The target is a beta-lactamase hydrolase-like protein from Pseudomonadota.

Target sequence: MTEYIRVTPEFAVAGQLEPTDIARASSEGFAAVIVNRPDGEDPGQPREAEMKAAAEAAGMRFVSLPYTGRTPPGVVAETAALLDETKGPVLAYCRTGKRSIMAWALAQALSGARRPDEIIALAARAGYDLQGARGALDTLAPKS

Starting minibinder sequence: MESEEELVRQLAREAGLSERTARAIVREILEARFSDEAYVRYMWEKFRGIRSPRGRVGAFRFFVRLGRELAEERRRQ

Structure prediction before any mutation:
């Protein structure tokens, strides 16, 4: 059973989830799940299609935003839109949670929901060092 | 590609912006050349003065989508 980490009341991240973790997340009130991990990174990795089926069976919205490397502008834009539109908390996963929290961080900066200092502090409490993203966060955030 | 007026209405609706503001943004996008991520960043520098959260996300999302469509059109030519 994969543990997920609440970053804020509205957002949690995890490493690779199993289909049964989706049903659990639904029972705990999550309204949507985002996959940030492309299929085929590890041999035993659940396929996105299987995770999507589990989310739909549990009444959760399933959003596919897989990526590697630098977070694409499209992933940032769609993550920000999803966070704005979703009534209820959102869970995002990849291999370790790092890609998921990075996409969240950039989306928060883009919308202006949180300042870069606060974003980095929240990520650090969740166990993720986003100091290297400071420049990208400053670029997306509102100028003071 | 959709007409300038259709793009203006889409942006205004999606981002919760006035048509006047949306028109200014659309004209800037259509005048710029979108060939890579550098142009996405350049255009964002012009739009980041938008203050409302929905306006910022809507404009950025629209800009990324339009840039992708323009790049696809150029590949077909």
């Amino acid at each position: 059973m994969t543990e997920y980490i609440r970053v804020t009341p509205e957002f949690a991240v995890a490493g690779q989830l199993e289909p049964t973790d989706i049903a659990r997340a639904s029972s705990e009130g999550f309204a949507a799940v985002i996959v940030n991990r492309p299929d085929g990174e590890d041999p035993g990795q659940p396929r996105e299609a299987e995770m999507k089926a589990a989310a739909e069976a549990a009444g959760m919205r399933f959003v596919s935003l897989p990526y590697t490397g630098r977070t694409p502008p499209g992933v940032v834009a769609e993550t920000a839109a999803l966070l704005d539109e979703t009534k209820g908390p959102v869970l995002a996963y990849c291999r370790t949670g790092k890609r998921s929290i990075m996409a969240w961080a950039l989306a928060q900066a883009l919308s202006g929901a949180r300042r870069p200092d606060e974003i980095i502090a929240l990520a650090a409490r969740a166990g993720y060092d986003l100091q290297g993203a400071r420049g990208a966060l400053d670029t997306l955030a509102p100028k003071s | 590609m959709e007409s300038e007026e259709e793009l203006v209405r889409q942006l205004a609706r999606e981002a919760g912006l006035s048509e006047r503001t949306a028109r200014a943004i659309v004209r800037e996008i259509l005048e710029a050349r979108f060939s890579d991520e550098a142009y996405v960043r350049y255009m964002w520098e012009k739009f980041r003065g938008i203050r409302s959260p929905r306006g910022r996300v809507g404009a950025f999302r629209f800009f990324v989508r339009l840039g992708r469509e323009l790049a696809e059109e150029r590949r077909r030519q």

All structures and binding outcomes here are computed predictions, not measurements.

## Trial 1: Arg56 to Trp

Introducing Arg56 to Trp into the binder greatly lowers its predicted affinity. In the starting design, our template, Arg56 on helix 4 hydrogen-bonds to the backbone of target Leu110 and Leu140 and rests against Pro142. The variant cannot be placed reliably on the target, perhaps because a rigid indole cannot reproduce arginine's spread of hydrogen bonds.

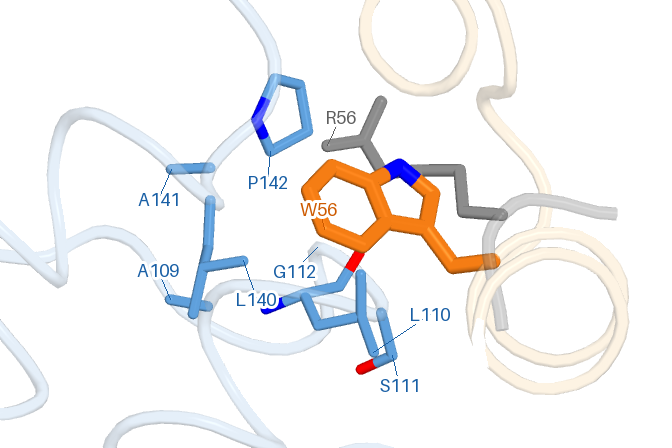
Arg56 to Trp overlaid on the template's pose, with the old side chain gray, the new one orange, and target residues, including Leu110, Leu140 and Pro142, blue. These views use one predicted model apiece and draw its polar contacts as dashes; the text counts only contacts that most of the models share.

## Trial 2: Arg56 to Asp

Arg56 to Asp is expected to weaken binding severely, and no dependable complex emerges. Aspartate is short and negative, so it probably can neither reach nor donate to the target's backbone carbonyls at Leu110 and Leu140.

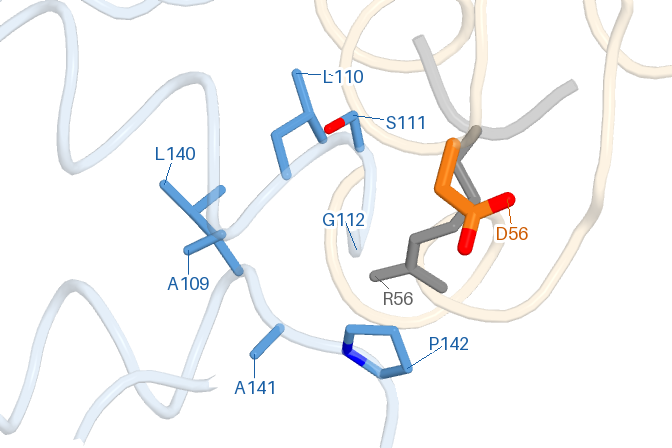
Arg56 to Asp overlaid on the template's pose, near target Leu110, Leu140 and Pro142.

## Trial 3: Arg54 to Tyr

If the binder takes on Arg54 to Tyr, its engagement with the target will likely be impaired. Arg54, on helix 4, forms a salt bridge with target Asp84. Neutral tyrosine cannot supply that charge pairing, a plausible cause, although the variant's position on the target is uncertain.

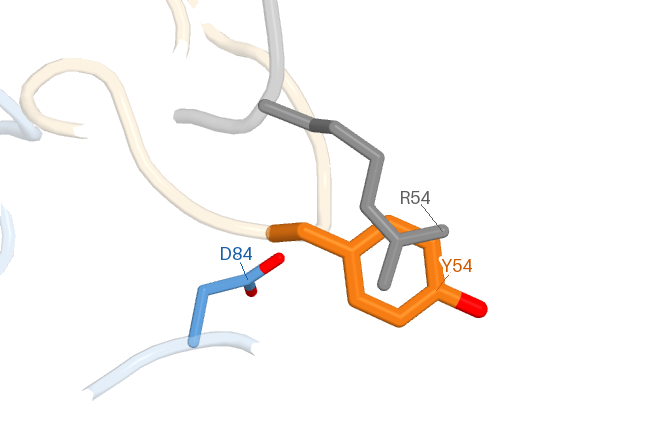
Arg54 to Tyr overlaid on the template's pose, beside target Asp84.

## Trial 4: Arg61 to Asn

Changing Arg61 to Asn sharply lowers the computed affinity. Arg61 extends from helix 4 across target Ala77, Glu78 and Ala81, forming salt bridges with Glu78 and Glu85. The variant has no trustworthy binding geometry, but asparagine presumably lacks the length and charge that suit this acidic helix.

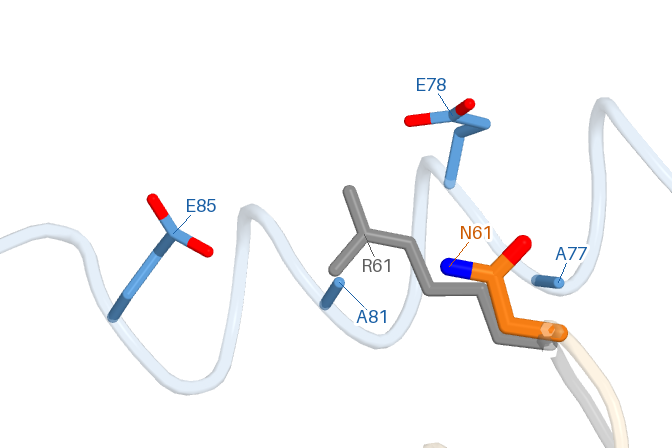
Arg61 to Asn, with target Ala77, Glu78, Ala81 and Glu85.

## Trial 5: Arg56 to Lys

Arg56 to Lys is expected to weaken binding greatly, and the docking again becomes uncertain. Since lysine keeps the positive charge, the results at this position suggest that the target backbone needs arginine's flat guanidinium group, which can donate hydrogen bonds across a broad edge.

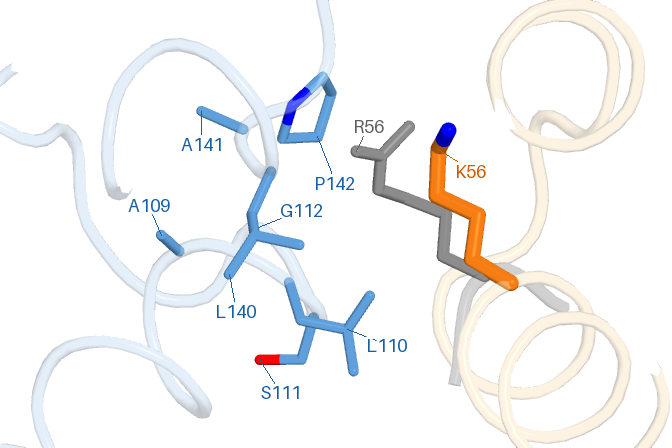
Arg56 to Lys, with target Leu110, Leu140 and Pro142.

## Trial 6: Val57 to Leu

With Val57 to Leu, engagement will likely be impaired. Val57, on helix 4, nestles among target Ala80, Ala81, Leu110 and Ser111. Leucine is also hydrophobic but longer, and may hold the helices apart, though no reliable complex is available to show this.

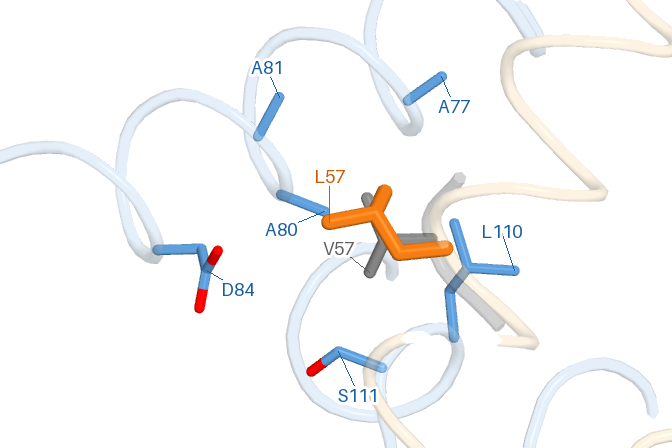
Val57 to Leu, with target Ala80, Ala81, Leu110 and Ser111.

## Trial 7: Arg61 to Lys

Introducing Arg61 to Lys lowers predicted affinity and leaves the binder's placement unresolved. The loss is smaller than with asparagine, suggesting that charge helps here, while arginine's longer, broader side chain better spans target Glu78 and Glu85. The starting design remains the template.

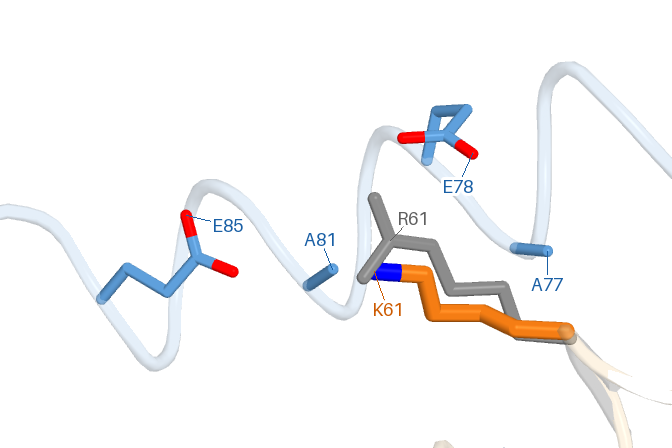
Arg61 to Lys, with target Ala77, Glu78, Ala81 and Glu85.

## Trial 8: Phe47 to Leu

Phe47 to Leu is expected to improve binding, and it enters the template. Neither side chain at this helix 3 position touches the target consistently. Elsewhere, binder Glu37 loses its salt bridge to target Arg70, and binder Trp44 loses its contact with target Leu110 and its hydrogen bond to the Thr139 backbone. These losses do not explain the gain; the binder's own helices may settle differently around leucine.

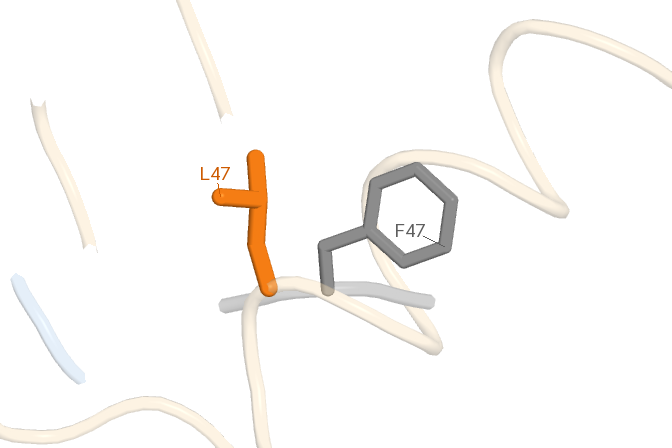
Phe47 to Leu, with no target residue near enough to draw.

## Trial 9: Val40 to Tyr

If the binder takes on Val40 to Tyr, its engagement will likely be preserved. Neither valine nor tyrosine makes a lasting target contact from this part of helix 3, so the added ring seems to be merely tolerated. The template keeps Val40.

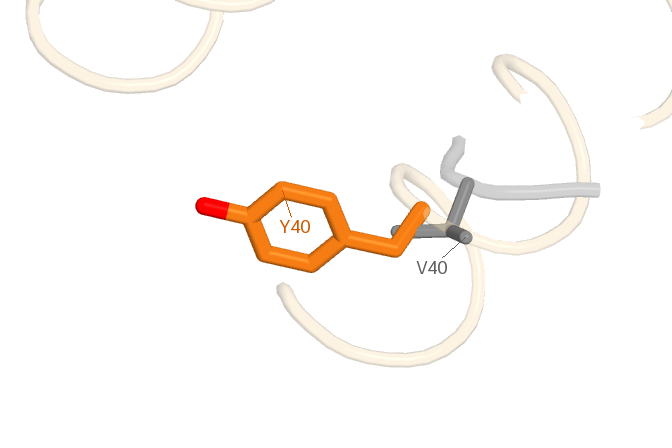
Val40 to Tyr, with no target residue within drawing range.

## Trial 10: Phe60 to Tyr

Changing Phe60 to Tyr raises the modelled affinity. Phe60, on helix 4, lies in a hydrophobic patch formed by target Pro73, Ala77, Leu110 and Leu140. Tyrosine keeps these contacts and also reaches target Val76, so its extra length may fill the patch better. Tyr60 joins Leu47 in the template.

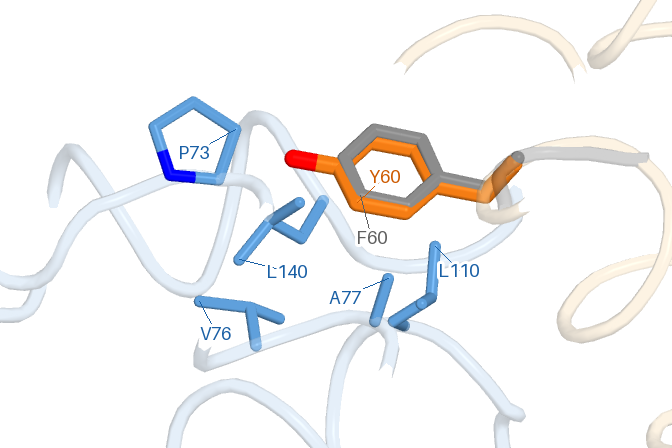
Phe60 to Tyr, with target Pro73, Val76, Ala77, Leu110 and Leu140.

## Trial 11: Arg54 to Glu

Arg54 to Glu is expected to weaken binding severely. The salt bridge to target Asp84 disappears, and glutamate finds no stable partner. Repulsion between the acids could explain why reversing the charge costs more than neutral tyrosine does in the earlier template.

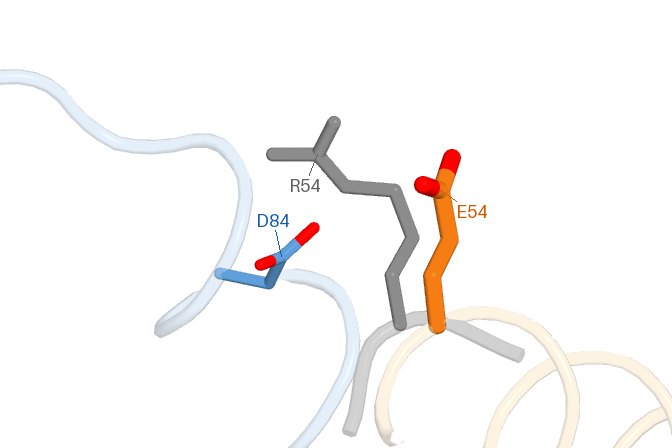
Arg54 to Glu, beside target Asp84.

## Trial 12: Val64 to Leu

With Val64 to Leu, engagement will likely be impaired. Either side chain touches target Pro73 from helix 4. With leucine, however, binder Tyr60 loses target Val76 and Leu140, and binder Arg61 no longer lies against target Glu78. The added bulk appears to keep its own contact at its neighbours' expense, so Val64 stays.

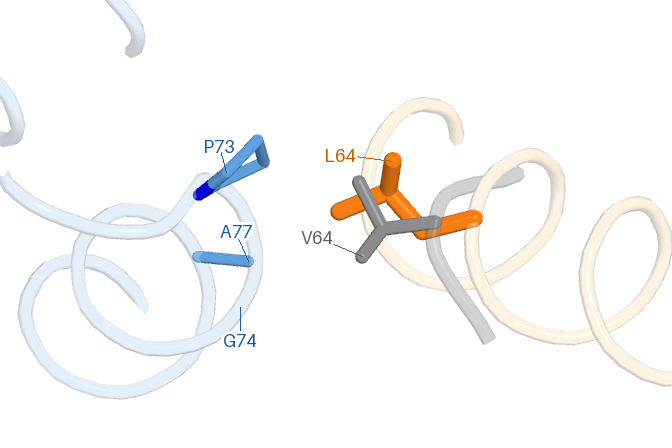
Val64 to Leu, with target Pro73, Gly74 and Ala77.

## Trial 13: Trp44 to Val

Introducing Trp44 to Val raises predicted affinity. In the template, Trp44 on helix 3 leans on target Thr139 and Leu140, whereas valine reaches only Thr139. The contacts alone do not account for the gain, though shedding the bulky ring may let the binder seat more comfortably. Val44 is carried forward.

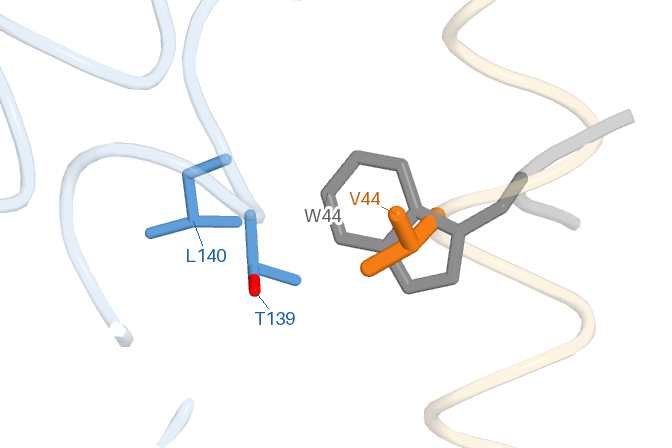
Trp44 to Val, with target Thr139 and Leu140.

## Trial 14: Val40 to Tyr

In the template that now carries Tyr60 and Val44, Val40 to Tyr is expected to leave binding about as is. Valine has no regular target partner, while tyrosine this time meets target Pro73. An added contact need not bring a benefit, and Val40 remains.

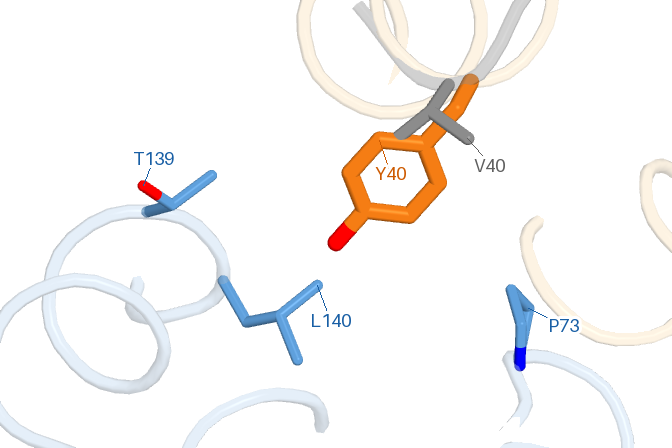
Val40 to Tyr, with target Pro73, Thr139 and Leu140.

## Trial 15: Arg51 to Tyr

If the binder takes on Arg51 to Tyr, its engagement will likely be preserved. Arg51, in the loop before helix 4, hydrogen-bonds to the backbone of target Lys143, and tyrosine makes no persistent contact. This bond between loops seems to contribute little. The template is unchanged.

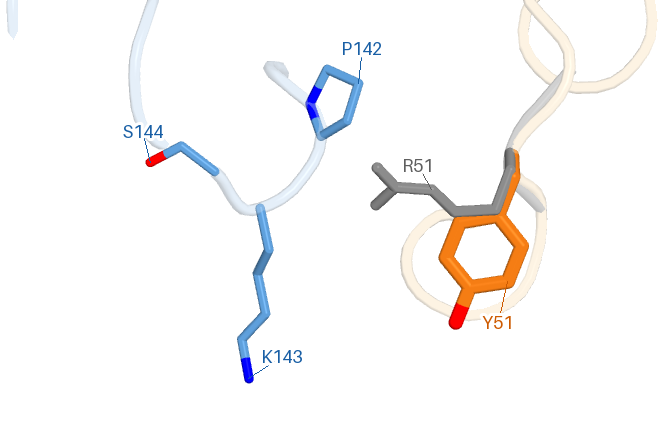
Arg51 to Tyr, with target Pro142, Lys143 and Ser144.

## Trial 16: Val44 to Met

Changing Val44 to Met keeps the computed affinity about level. Methionine retains target Thr139 and regains Leu140, which tryptophan also touches. Reaching Leu140 from here thus seems unimportant, and a flexible chain may fit more easily than a rigid ring. Val44 stays.

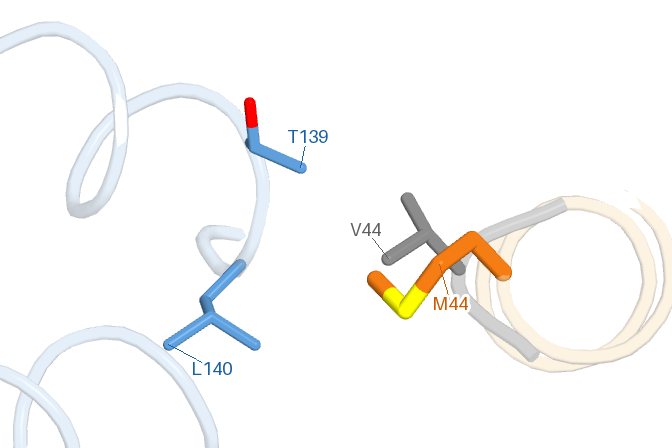
Val44 to Met, with target Thr139 and Leu140.

## Trial 17: Tyr60 to Ala

Tyr60 to Ala is expected to weaken binding. Tyrosine covers target Pro73, Ala77, Leu110 and Leu140 in this template, but alanine touches only Leu110. Binder Arg51 and Pro53 also lose target Lys143 and Ser111, respectively. Binder Arg48 gains hydrogen bonds to the backbone of target Asp138 and Thr139 and contact with Lys143, apparently too little to offset the uncovered hydrophobic patch.

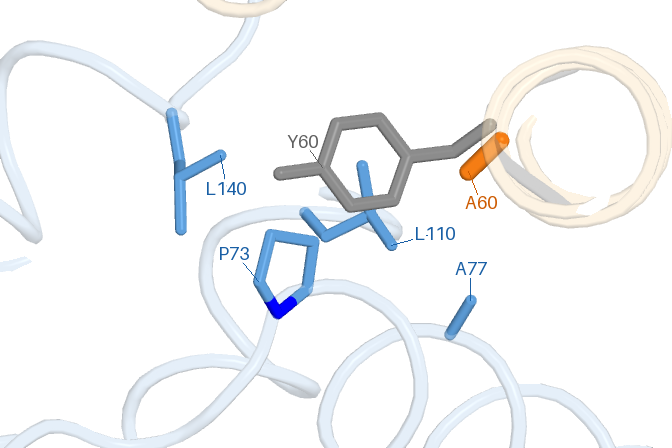
Tyr60 to Ala, with target Pro73, Ala77, Leu110 and Leu140.

## Trial 18: Pro53 to Tyr

With Pro53 to Tyr, engagement will likely be impaired. Pro53, at the start of helix 4, rests on target Ser111. Tyrosine keeps that contact, adds target Gly112 and Ala113, and hydrogen-bonds to the Gly112 backbone. These gains leave the decline unexplained; proline's rigidity may help shape the start of the helix.

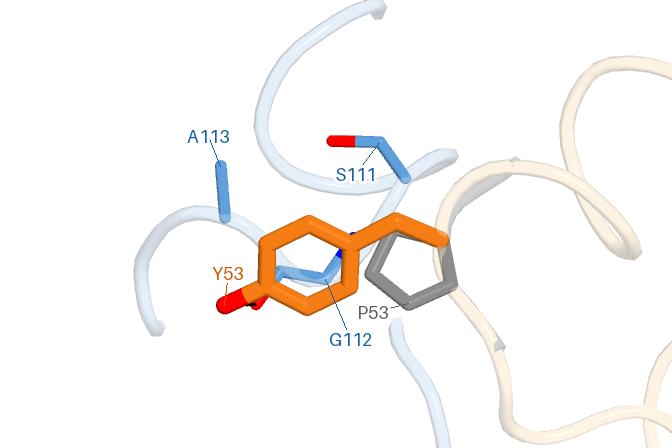
Pro53 to Tyr, with target Ser111, Gly112 and Ala113.

## The design and its interface

The best design is the template from trial 13, combining Phe47 to Leu, Phe60 to Tyr and Trp44 to Val. It is predicted to bind far better than the start, with a confidently modelled interface.

Final sequence: MESEEELVRQLAREAGLSERTARAIVREILEARFSDEAYVRYMVEKLRGIRSPRGRVGAYRFFVRLGRELAEERRRQ

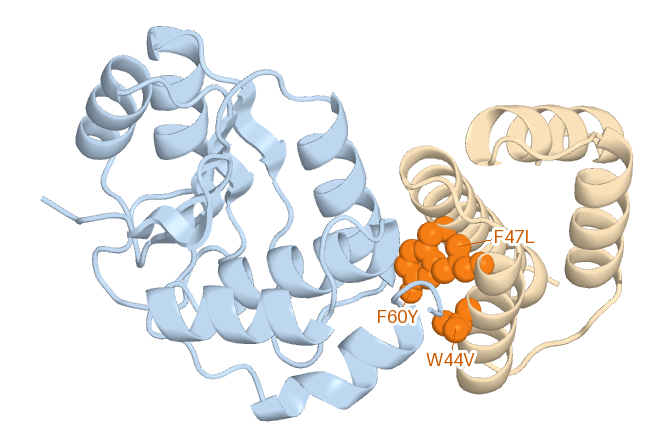
The final complex, with the target pale blue, the binder pale orange and side chains that differ from the start as orange spheres.

The predictions favor an interface carried by binder helix 4: Arg56 for the target backbone at Leu110 and Leu140, Arg54 for target Asp84, and Arg61 for target Glu78. Binder position 60 favors an aromatic ring over the hydrophobic patch, with tyrosine the best tried. Compact valines suit positions 57 and 64, and proline suits 53. On helix 3, the predictions prefer leucine to phenylalanine at 47 and valine or methionine to tryptophan at 44. Position 40 and loop position 51 tolerate tyrosine.

The predictions disfavor replacing binder Arg56 or Arg61, even with lysine, removing or reversing the charge at 54, stripping the ring from 60, and adding bulk at 53, 57 or 64.